Mutating an antibody Fv against a Prevotellaceae amidase

The target is N-acetylmuramoyl-L-alanine amidase from Prevotellaceae.

Target sequence, possibly a single domain: MRQSQYMSANDIKYLVLHCSASRCNEDYSVEQLRRDHKARGFYDIGYHFYIRKDGTMTQHRMLLEVGAHARPYNRCSIGICYEGGLDEQGKPCNTMTTEQETRLIDLFRNLKILFPKAKIVGHRDLPGTTPKECPCLDTGSWAAHHHLD

Starting Fv, numbered sequentially along each chain: VH: QVQLVESGGGVVRPGRSLRLSCAASGFTLGYFSFNWVRQAPGKGLEWVAYINRDGNEKYYRDSVKGRFTISRDDSKNTLYLQMNSLRTEDTAVYYCARPAPDDGGGDGDTNILDVWGLGTTVTVSS VL: DIVMTQSPLSLSVTPGEPASISCRSSQSLYEKKRLNLLDWYLQKPGHSPQLLIYLAEYRESGVPDRFSGSGSGTEYTLKISRVEAEDVGVYYCMQAKEVRVTFGQGTKLEIK

Folding the sequences together gives this model.
């Protein structure tokens, strides 16, 4: 049956940036994301937030609900995913649009207020996880550039 | 619920063949690699065979190489182990096992075996 | 193949007391991006194996916090802070570094 689990605010150590690993010239809708995550055996979309190329944001897990986005760290993190991460040829690339960036800066700023000790990291920055390139950008440099740390 | 169910075990004489099946439910087989692991009566766990997600890489323990063939049919959500030229030392409970999924957008596989089937018993005796 | 060696092979514990199981590998299981690729499984009597600990120290969902794992490189330990009757079974370490996974011999835990 459904097995939603929750964390305390003090458990949150990471704010983890992901990409959907989709091509910048294709749409990867919320419904397709849900279908793909369910096919992997997840209850529903594993990210807390998903940001479309036009900057539209949707929330899929309560802030303190345990996600399914970075296995060793799911119980201590918030997962934030932007649509994209691959160029038109399917190569890893920073495809973040201006609209996505504006939304993500605002979201991370608010999350840092709620979880001031949490570190902003990329999926690929977390040892023990398996992504090769996700989120297809240098998250630490991006966050520092925008004064989010 | 995510589940694996094996079938096709039985009692056979040495030199005969059996085909084991492992039916997956609650997830799509095509996203995962798979393993067969066996356990002889009163003994420990012993890896038998592996097949990757695409089905183009297969590995076997030396004692079964050439006799056993692992395969998958993603359209039927089912994994197979064809066991030929069976020997008494192949007597065991056979489990299929799924590696833990990579959470989120990663493409990597793990070898962490988080879902195991119930097992099917193969007895090879004269 | 990577050889996994467990000790002890059998352990008899008074309820409420701690237990400790060691596992050694013939080569390092550490990788910088993947950490220590050592997992622990419990097989309760009459059941299939179940995952307890992965990456040497992370508890699988639903595993009580009295179970803990530690170690690095070639040496690993599973600890139970207070053994309960439901903990009876055979414990296996497994290297997850290679797709050709290999198990320790198993440690049978019994209640004294």

All structures here, and all verdicts on whether binding rises, falls or holds, are computed rather than measured.

1. The predicted effect of light-chain L35I on binding, judged against the starting design, is a large reduction. The leucine, in CDR-L1, rests against P127 and G128 of a target loop, while the mutant cannot be placed reliably on the target. Isoleucine is similarly hydrophobic but branches closer to the backbone, which suggests that shape matters here. The starting design remains the current lead.

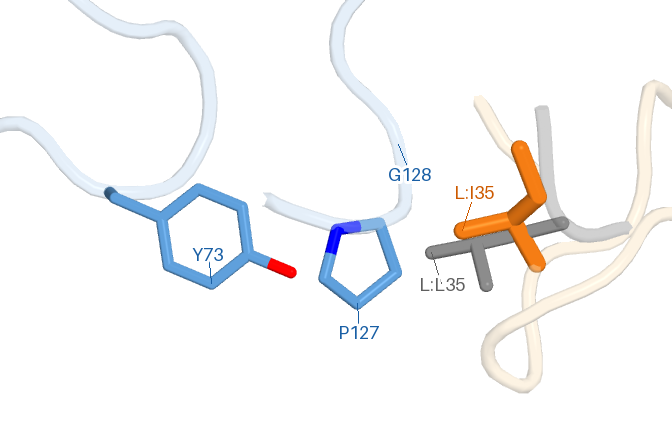
Light-chain L35I near target Y73, P127 and G128, with the old side chain in gray, the new one in orange and target residues in blue. Only one of the repeated predictions is pictured each time, with dashes for its possible hydrogen bonds; a bond that most other predictions lack is treated as absent in the text.

2. As a result of heavy-chain G105T, predicted affinity increases. The CDR-H3 glycine only grazes the target, whereas the threonine hydrogen-bonds through its backbone to target R40 and Y47. Elsewhere, light-chain K33 and R34 gain hydrogen bonds to the backbone of target R124 and G128, respectively, and heavy-chain D103 loses its packing against target R71. Threonine is less flexible than glycine and may hold the loop in a shape suited to these bonds. This mutant becomes the current lead.

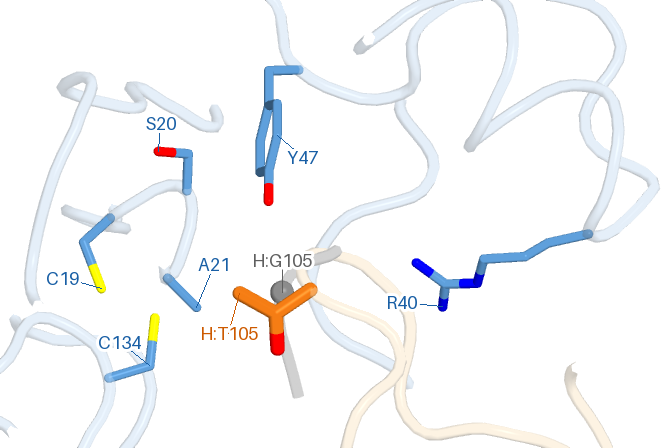
Heavy-chain G105T with target S20, R40 and Y47.

3. For the light-chain K33Y mutant, modelled binding to the target deteriorates sharply. This CDR-L1 lysine hydrogen-bonds to the backbone of target R124, L126 and T129 and to the T129 side chain, while its own backbone pairs with target G128. With tyrosine, no dependable binding arrangement emerges. A flexible side chain ending in an ammonium group can serve a cluster of oxygens, which a rigid phenol probably cannot do. Lysine stays.

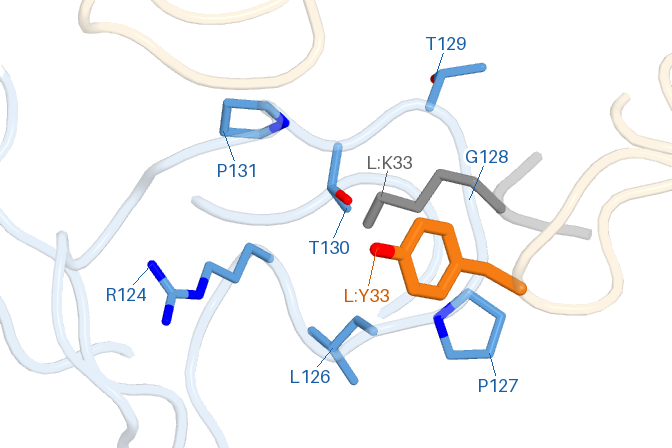
Light-chain K33Y with target R124 and the loop from L126 to P131.

4. Here light-chain Y58A is examined. Predicted binding to the target is essentially unaffected by it. The CDR-L2 tyrosine lies against target P72, which alanine scarcely reaches, so the ring contact appears dispensable. With no clear gain, the current lead keeps tyrosine.

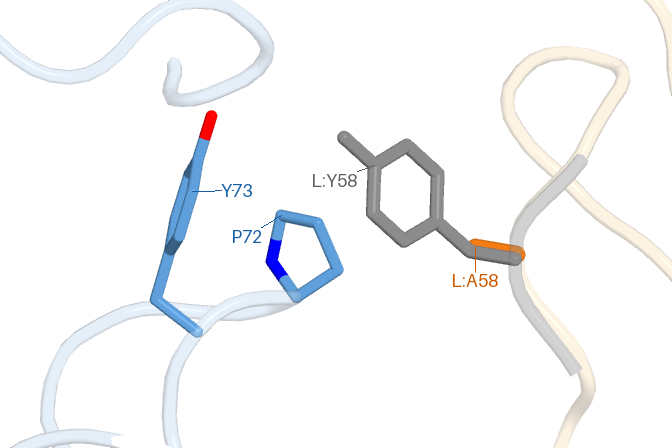
Light-chain Y58A beside target P72 and Y73.

5. If light-chain R34H is made, binding to the target is expected to be much poorer. The CDR-L1 arginine hydrogen-bonds to the backbone of target G128 and lies along G128 and T130. The mutant's placement is too uncertain to assign contacts. Histidine is shorter and mostly uncharged, so it may lack the reach or charge that this loop favors. Arginine is retained.

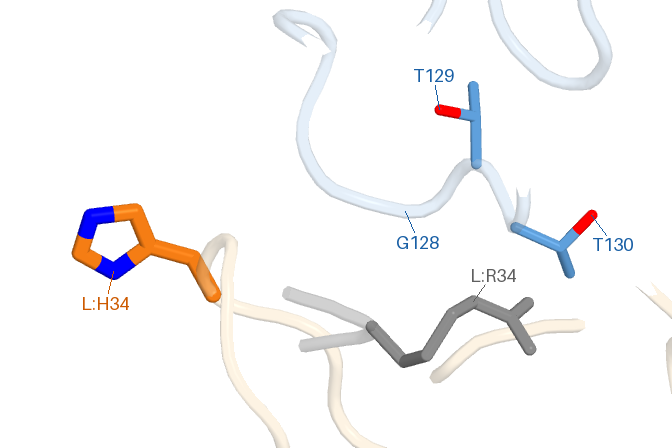
Light-chain R34H, overlaid on the earlier design's pose, with target G128, T129 and T130.

6. Flagging heavy-chain G104R/light-chain L35G: predicted to bind far more loosely than the current lead. Before the change, the backbone of heavy-chain G104 in CDR-H3 hydrogen-bonds to target H37 and R40, and light-chain L35 covers target P127 and G128. The mutant gives no trustworthy complex. Arginine may crowd its site, and glycine removes the leucine's packing surface, but their effects cannot be separated. Neither mutation is kept.

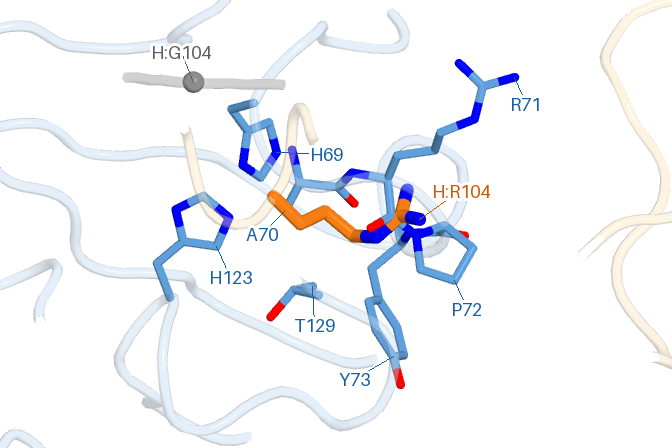
Heavy-chain G104R, overlaid on the earlier design's pose, with target H69 to Y73, H123 and T129.

7. The computed effect of light-chain L35I/Y54R on binding, judged against the current lead, is a large reduction. Light-chain Y54, a framework residue, sits against target R71 and P72, and light-chain L35 against target P127 and G128. The new contacts cannot be read with confidence. An arginine near target R71 could be repelled, but L35I alone is already very damaging in mutant 1, so the share due to Y54R is unknown. Both are dropped.

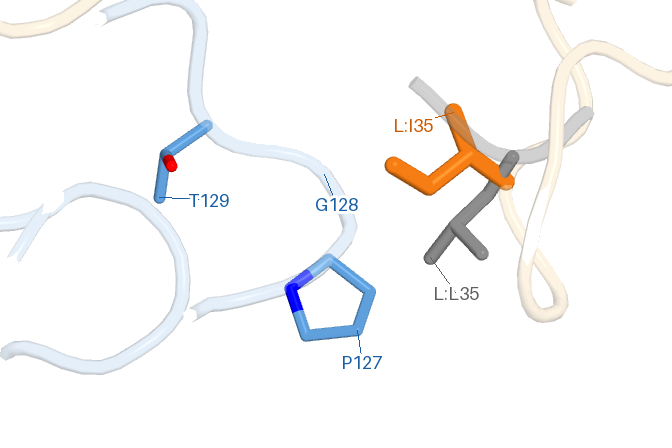
Light-chain L35I, overlaid on the earlier design's pose, with target P127, G128 and T129.

8. As a result of light-chain Y54L, predicted affinity decreases steeply. Leucine still meets target R71 and P72, as tyrosine does, so the local contacts do not explain the drop. The visible loss is at light-chain K33, which gives up hydrogen bonds to the backbone of target R124 and L126 and to the T129 side chain. The tyrosine may help set how the light chain sits on the target. It stays in the current lead.

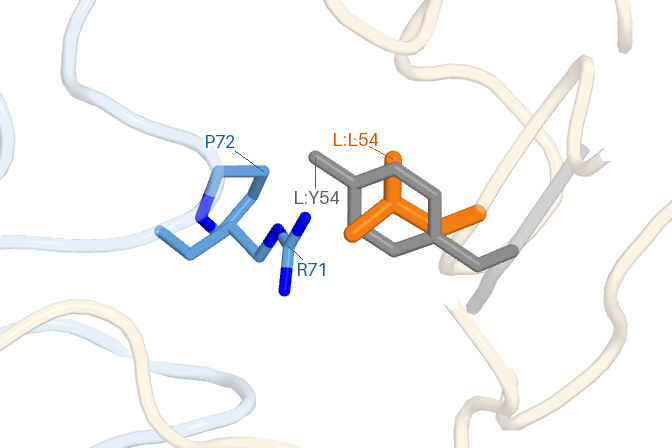
Light-chain Y54L with target R71 and P72.

9. For the heavy-chain D103W mutant, binding to the target is predicted to deteriorate greatly. The CDR-H3 aspartate fits against target A68 and H69 and hydrogen-bonds to target N74. The tryptophan version finds no convincing position on the target. A bulky indole is probably a poor match for a site occupied by a small, polar carboxylate. Aspartate is kept.

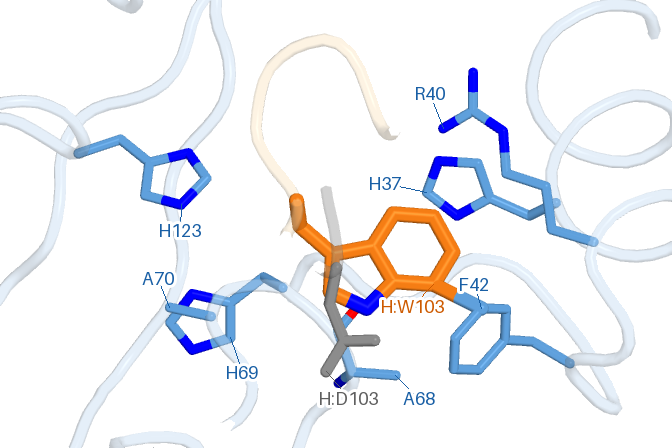
Heavy-chain D103W among target H37, F42, A68, H69 and H123.

10. Here heavy-chain G104P/light-chain Y58F is examined. Modelled binding to the target is enhanced by the pair. Where the glycine offers backbone hydrogen bonds to target H37 and R40, proline sets its ring against target H37 and F42. Phenylalanine preserves the tyrosine's contact with target P72. Hydrogen bonds appear between heavy-chain D103 and target H123, and between light-chain Y54 and the backbone of target R71. Meanwhile, heavy-chain Y31 loses its bond to target D36, and light-chain L55 its packing against target P72. Proline may add nonpolar contact and stiffen CDR-H3, but neither mutation is tested alone, so the gain belongs to the pair. Both enter the current lead.

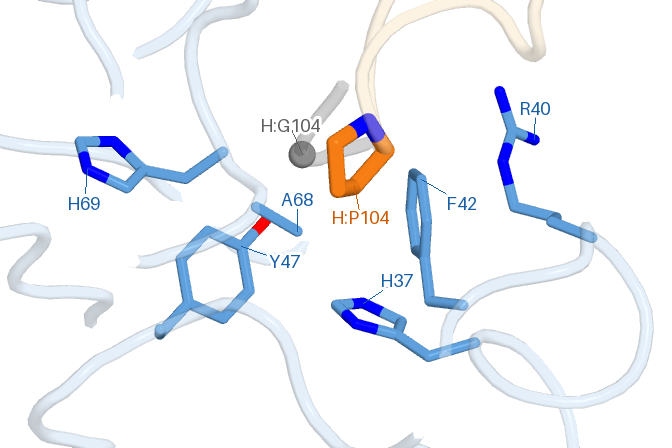
Heavy-chain G104P with target H37, R40, F42 and A68.

11. If light-chain F58N is made, binding to the target is expected to be poorer. Phenylalanine leans on target P72, while asparagine hardly meets it. Light-chain K33 also loses its bond to the backbone of target P131, although heavy-chain T105 gains packing against target S20 and heavy-chain D107 bonds to the backbone of target K132. Since alanine is tolerated here in mutant 4, ring loss alone is an unlikely explanation. A polar amide may suit the spot less well, or the changed background may matter. Phenylalanine stays.

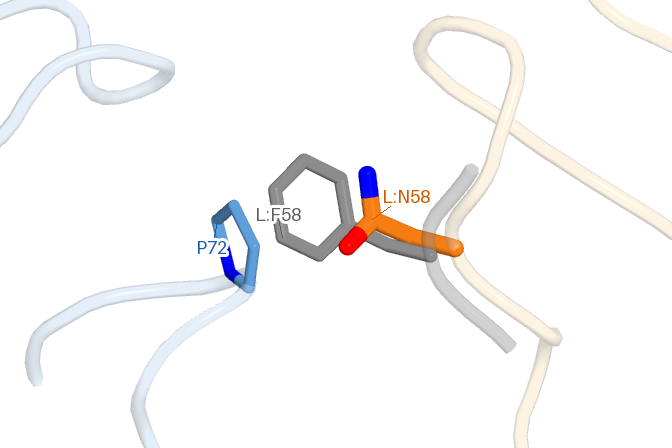
Light-chain F58N beside target P72.

12. Flagging heavy-chain P101Q: predicted binding is about the same as for the current lead. This CDR-H3 position trades packing against target F42 for a hydrogen bond to target R40. Its neighbours shift too: heavy-chain D102 gains a salt bridge to target K132 and a backbone hydrogen bond to target H123, while heavy-chain D103 exchanges contacts with target H69 and H123 for packing against K132. Light-chain K33 loses its bond to the backbone of target T129. Gains and losses seem to cancel, and proline is retained.

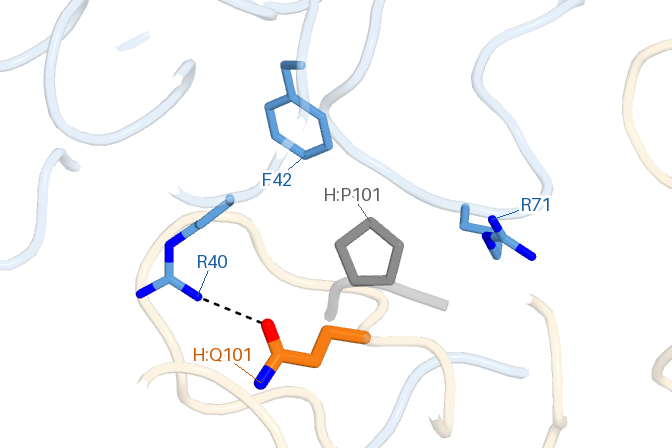
Heavy-chain P101Q with target R40, F42 and R71.

13. The predicted effect of heavy-chain G108A/light-chain K33A on binding, judged against the current lead, is a large reduction. In CDR-H3, alanine makes fuller contact with target T130 than glycine does. In CDR-L1, alanine keeps the backbone pairing with target G128 but loses the lysine's hydrogen bonds to target R124, L126, T129 and P131. Light-chain R34 also loses its bond to the backbone of target G128. The mutations are not separated, though a cost from removing lysine would agree with mutant 3. Neither is carried forward.

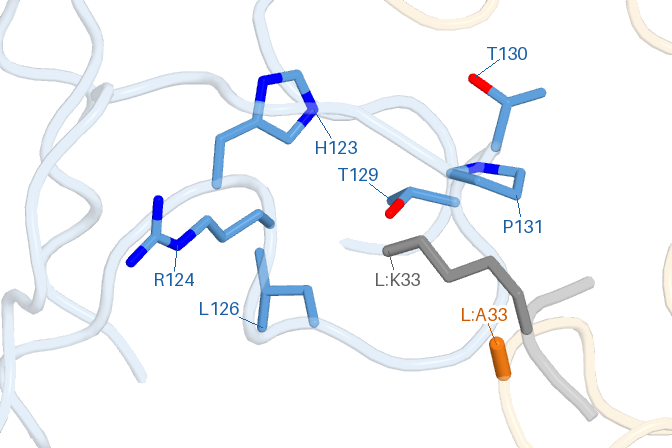
Light-chain K33A with target R124, L126, T129 and P131.

14. As a result of heavy-chain I112D, computed affinity increases. The CDR-H3 isoleucine has no lasting contact with the target, whereas aspartate lies against target R71 and forms a salt bridge with it. Heavy-chain D114 loses its own bridge to that arginine, so the gain may reflect a better-placed negative charge. This mutant becomes the current lead.

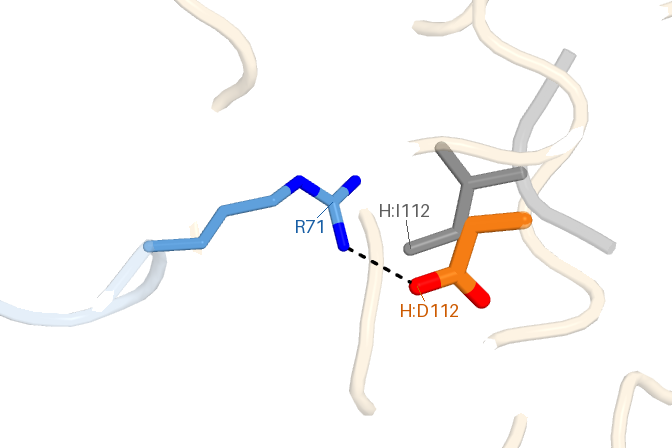
Heavy-chain I112D beside target R71.

15. For the heavy-chain D112R mutant, predicted binding to the target deteriorates. The salt bridge to target R71 gives way to a close approach between positive charges. Heavy-chain D114 recovers its bridge, and light-chain R34 bonds to the backbone of target T129. However, heavy-chain A100 loses its packing against target R71, and heavy-chain D102 loses contacts with target H123 and T129. Taken with mutant 14, this suggests that the position favors negative charge. Aspartate stays.

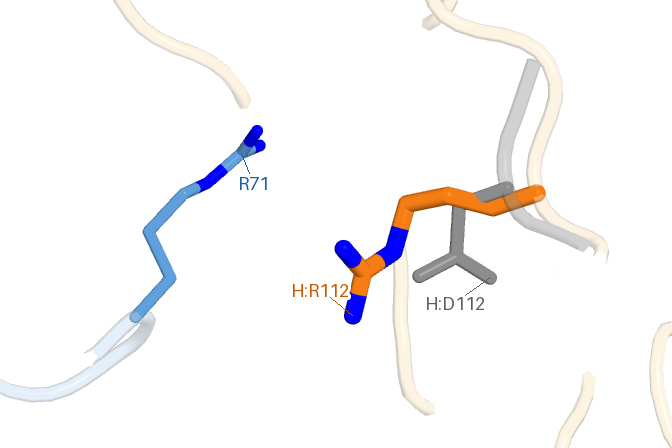
Heavy-chain D112R beside target R71.

The best design overall is mutant 14, which carries heavy-chain G104P/G105T/I112D and light-chain Y58F. It is predicted to bind far better than the starting design, and its interface is modelled with confidence.

Final Fv: VH: QVQLVESGGGVVRPGRSLRLSCAASGFTLGYFSFNWVRQAPGKGLEWVAYINRDGNEKYYRDSVKGRFTISRDDSKNTLYLQMNSLRTEDTAVYYCARPAPDDPTGDGDTNDLDVWGLGTTVTVSS VL: DIVMTQSPLSLSVTPGEPASISCRSSQSLYEKKRLNLLDWYLQKPGHSPQLLIYLAEFRESGVPDRFSGSGSGTEYTLKISRVEAEDVGVYYCMQAKEVRVTFGQGTKLEIK

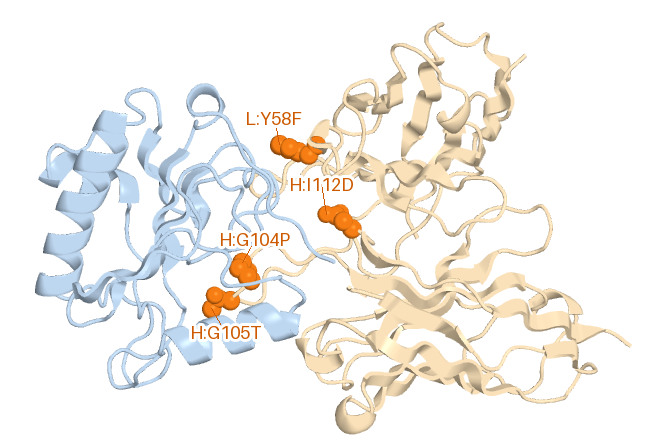
The whole final complex, with the target in pale blue, the binder in pale orange and side chains that differ from the start as orange spheres.

The predictions favor a binder that grips the target stretch from R124 to P131 with CDR-L1, largely through the target's backbone. That means lysine at light-chain 33 and arginine at 34 as long hydrogen-bond donors, with leucine at 35 against target P127 and G128. Around target R71 and P72, they favor aspartate at heavy-chain 112 and tyrosine at light-chain 54. Near target H37, R40, F42 and Y47, they favor compact CDR-H3 residues: aspartate at heavy-chain 103, threonine at 105 and proline at 104, the last supported only together with light-chain Y58F.

There is some latitude at heavy-chain 101, which accepts glutamine, and at light-chain 58, which accepts alanine but fares worse with asparagine. The predictions argue against positive charge beside target R71, a bulky ring at heavy-chain 103, and even conservative-looking substitutions at light-chain 33 to 35.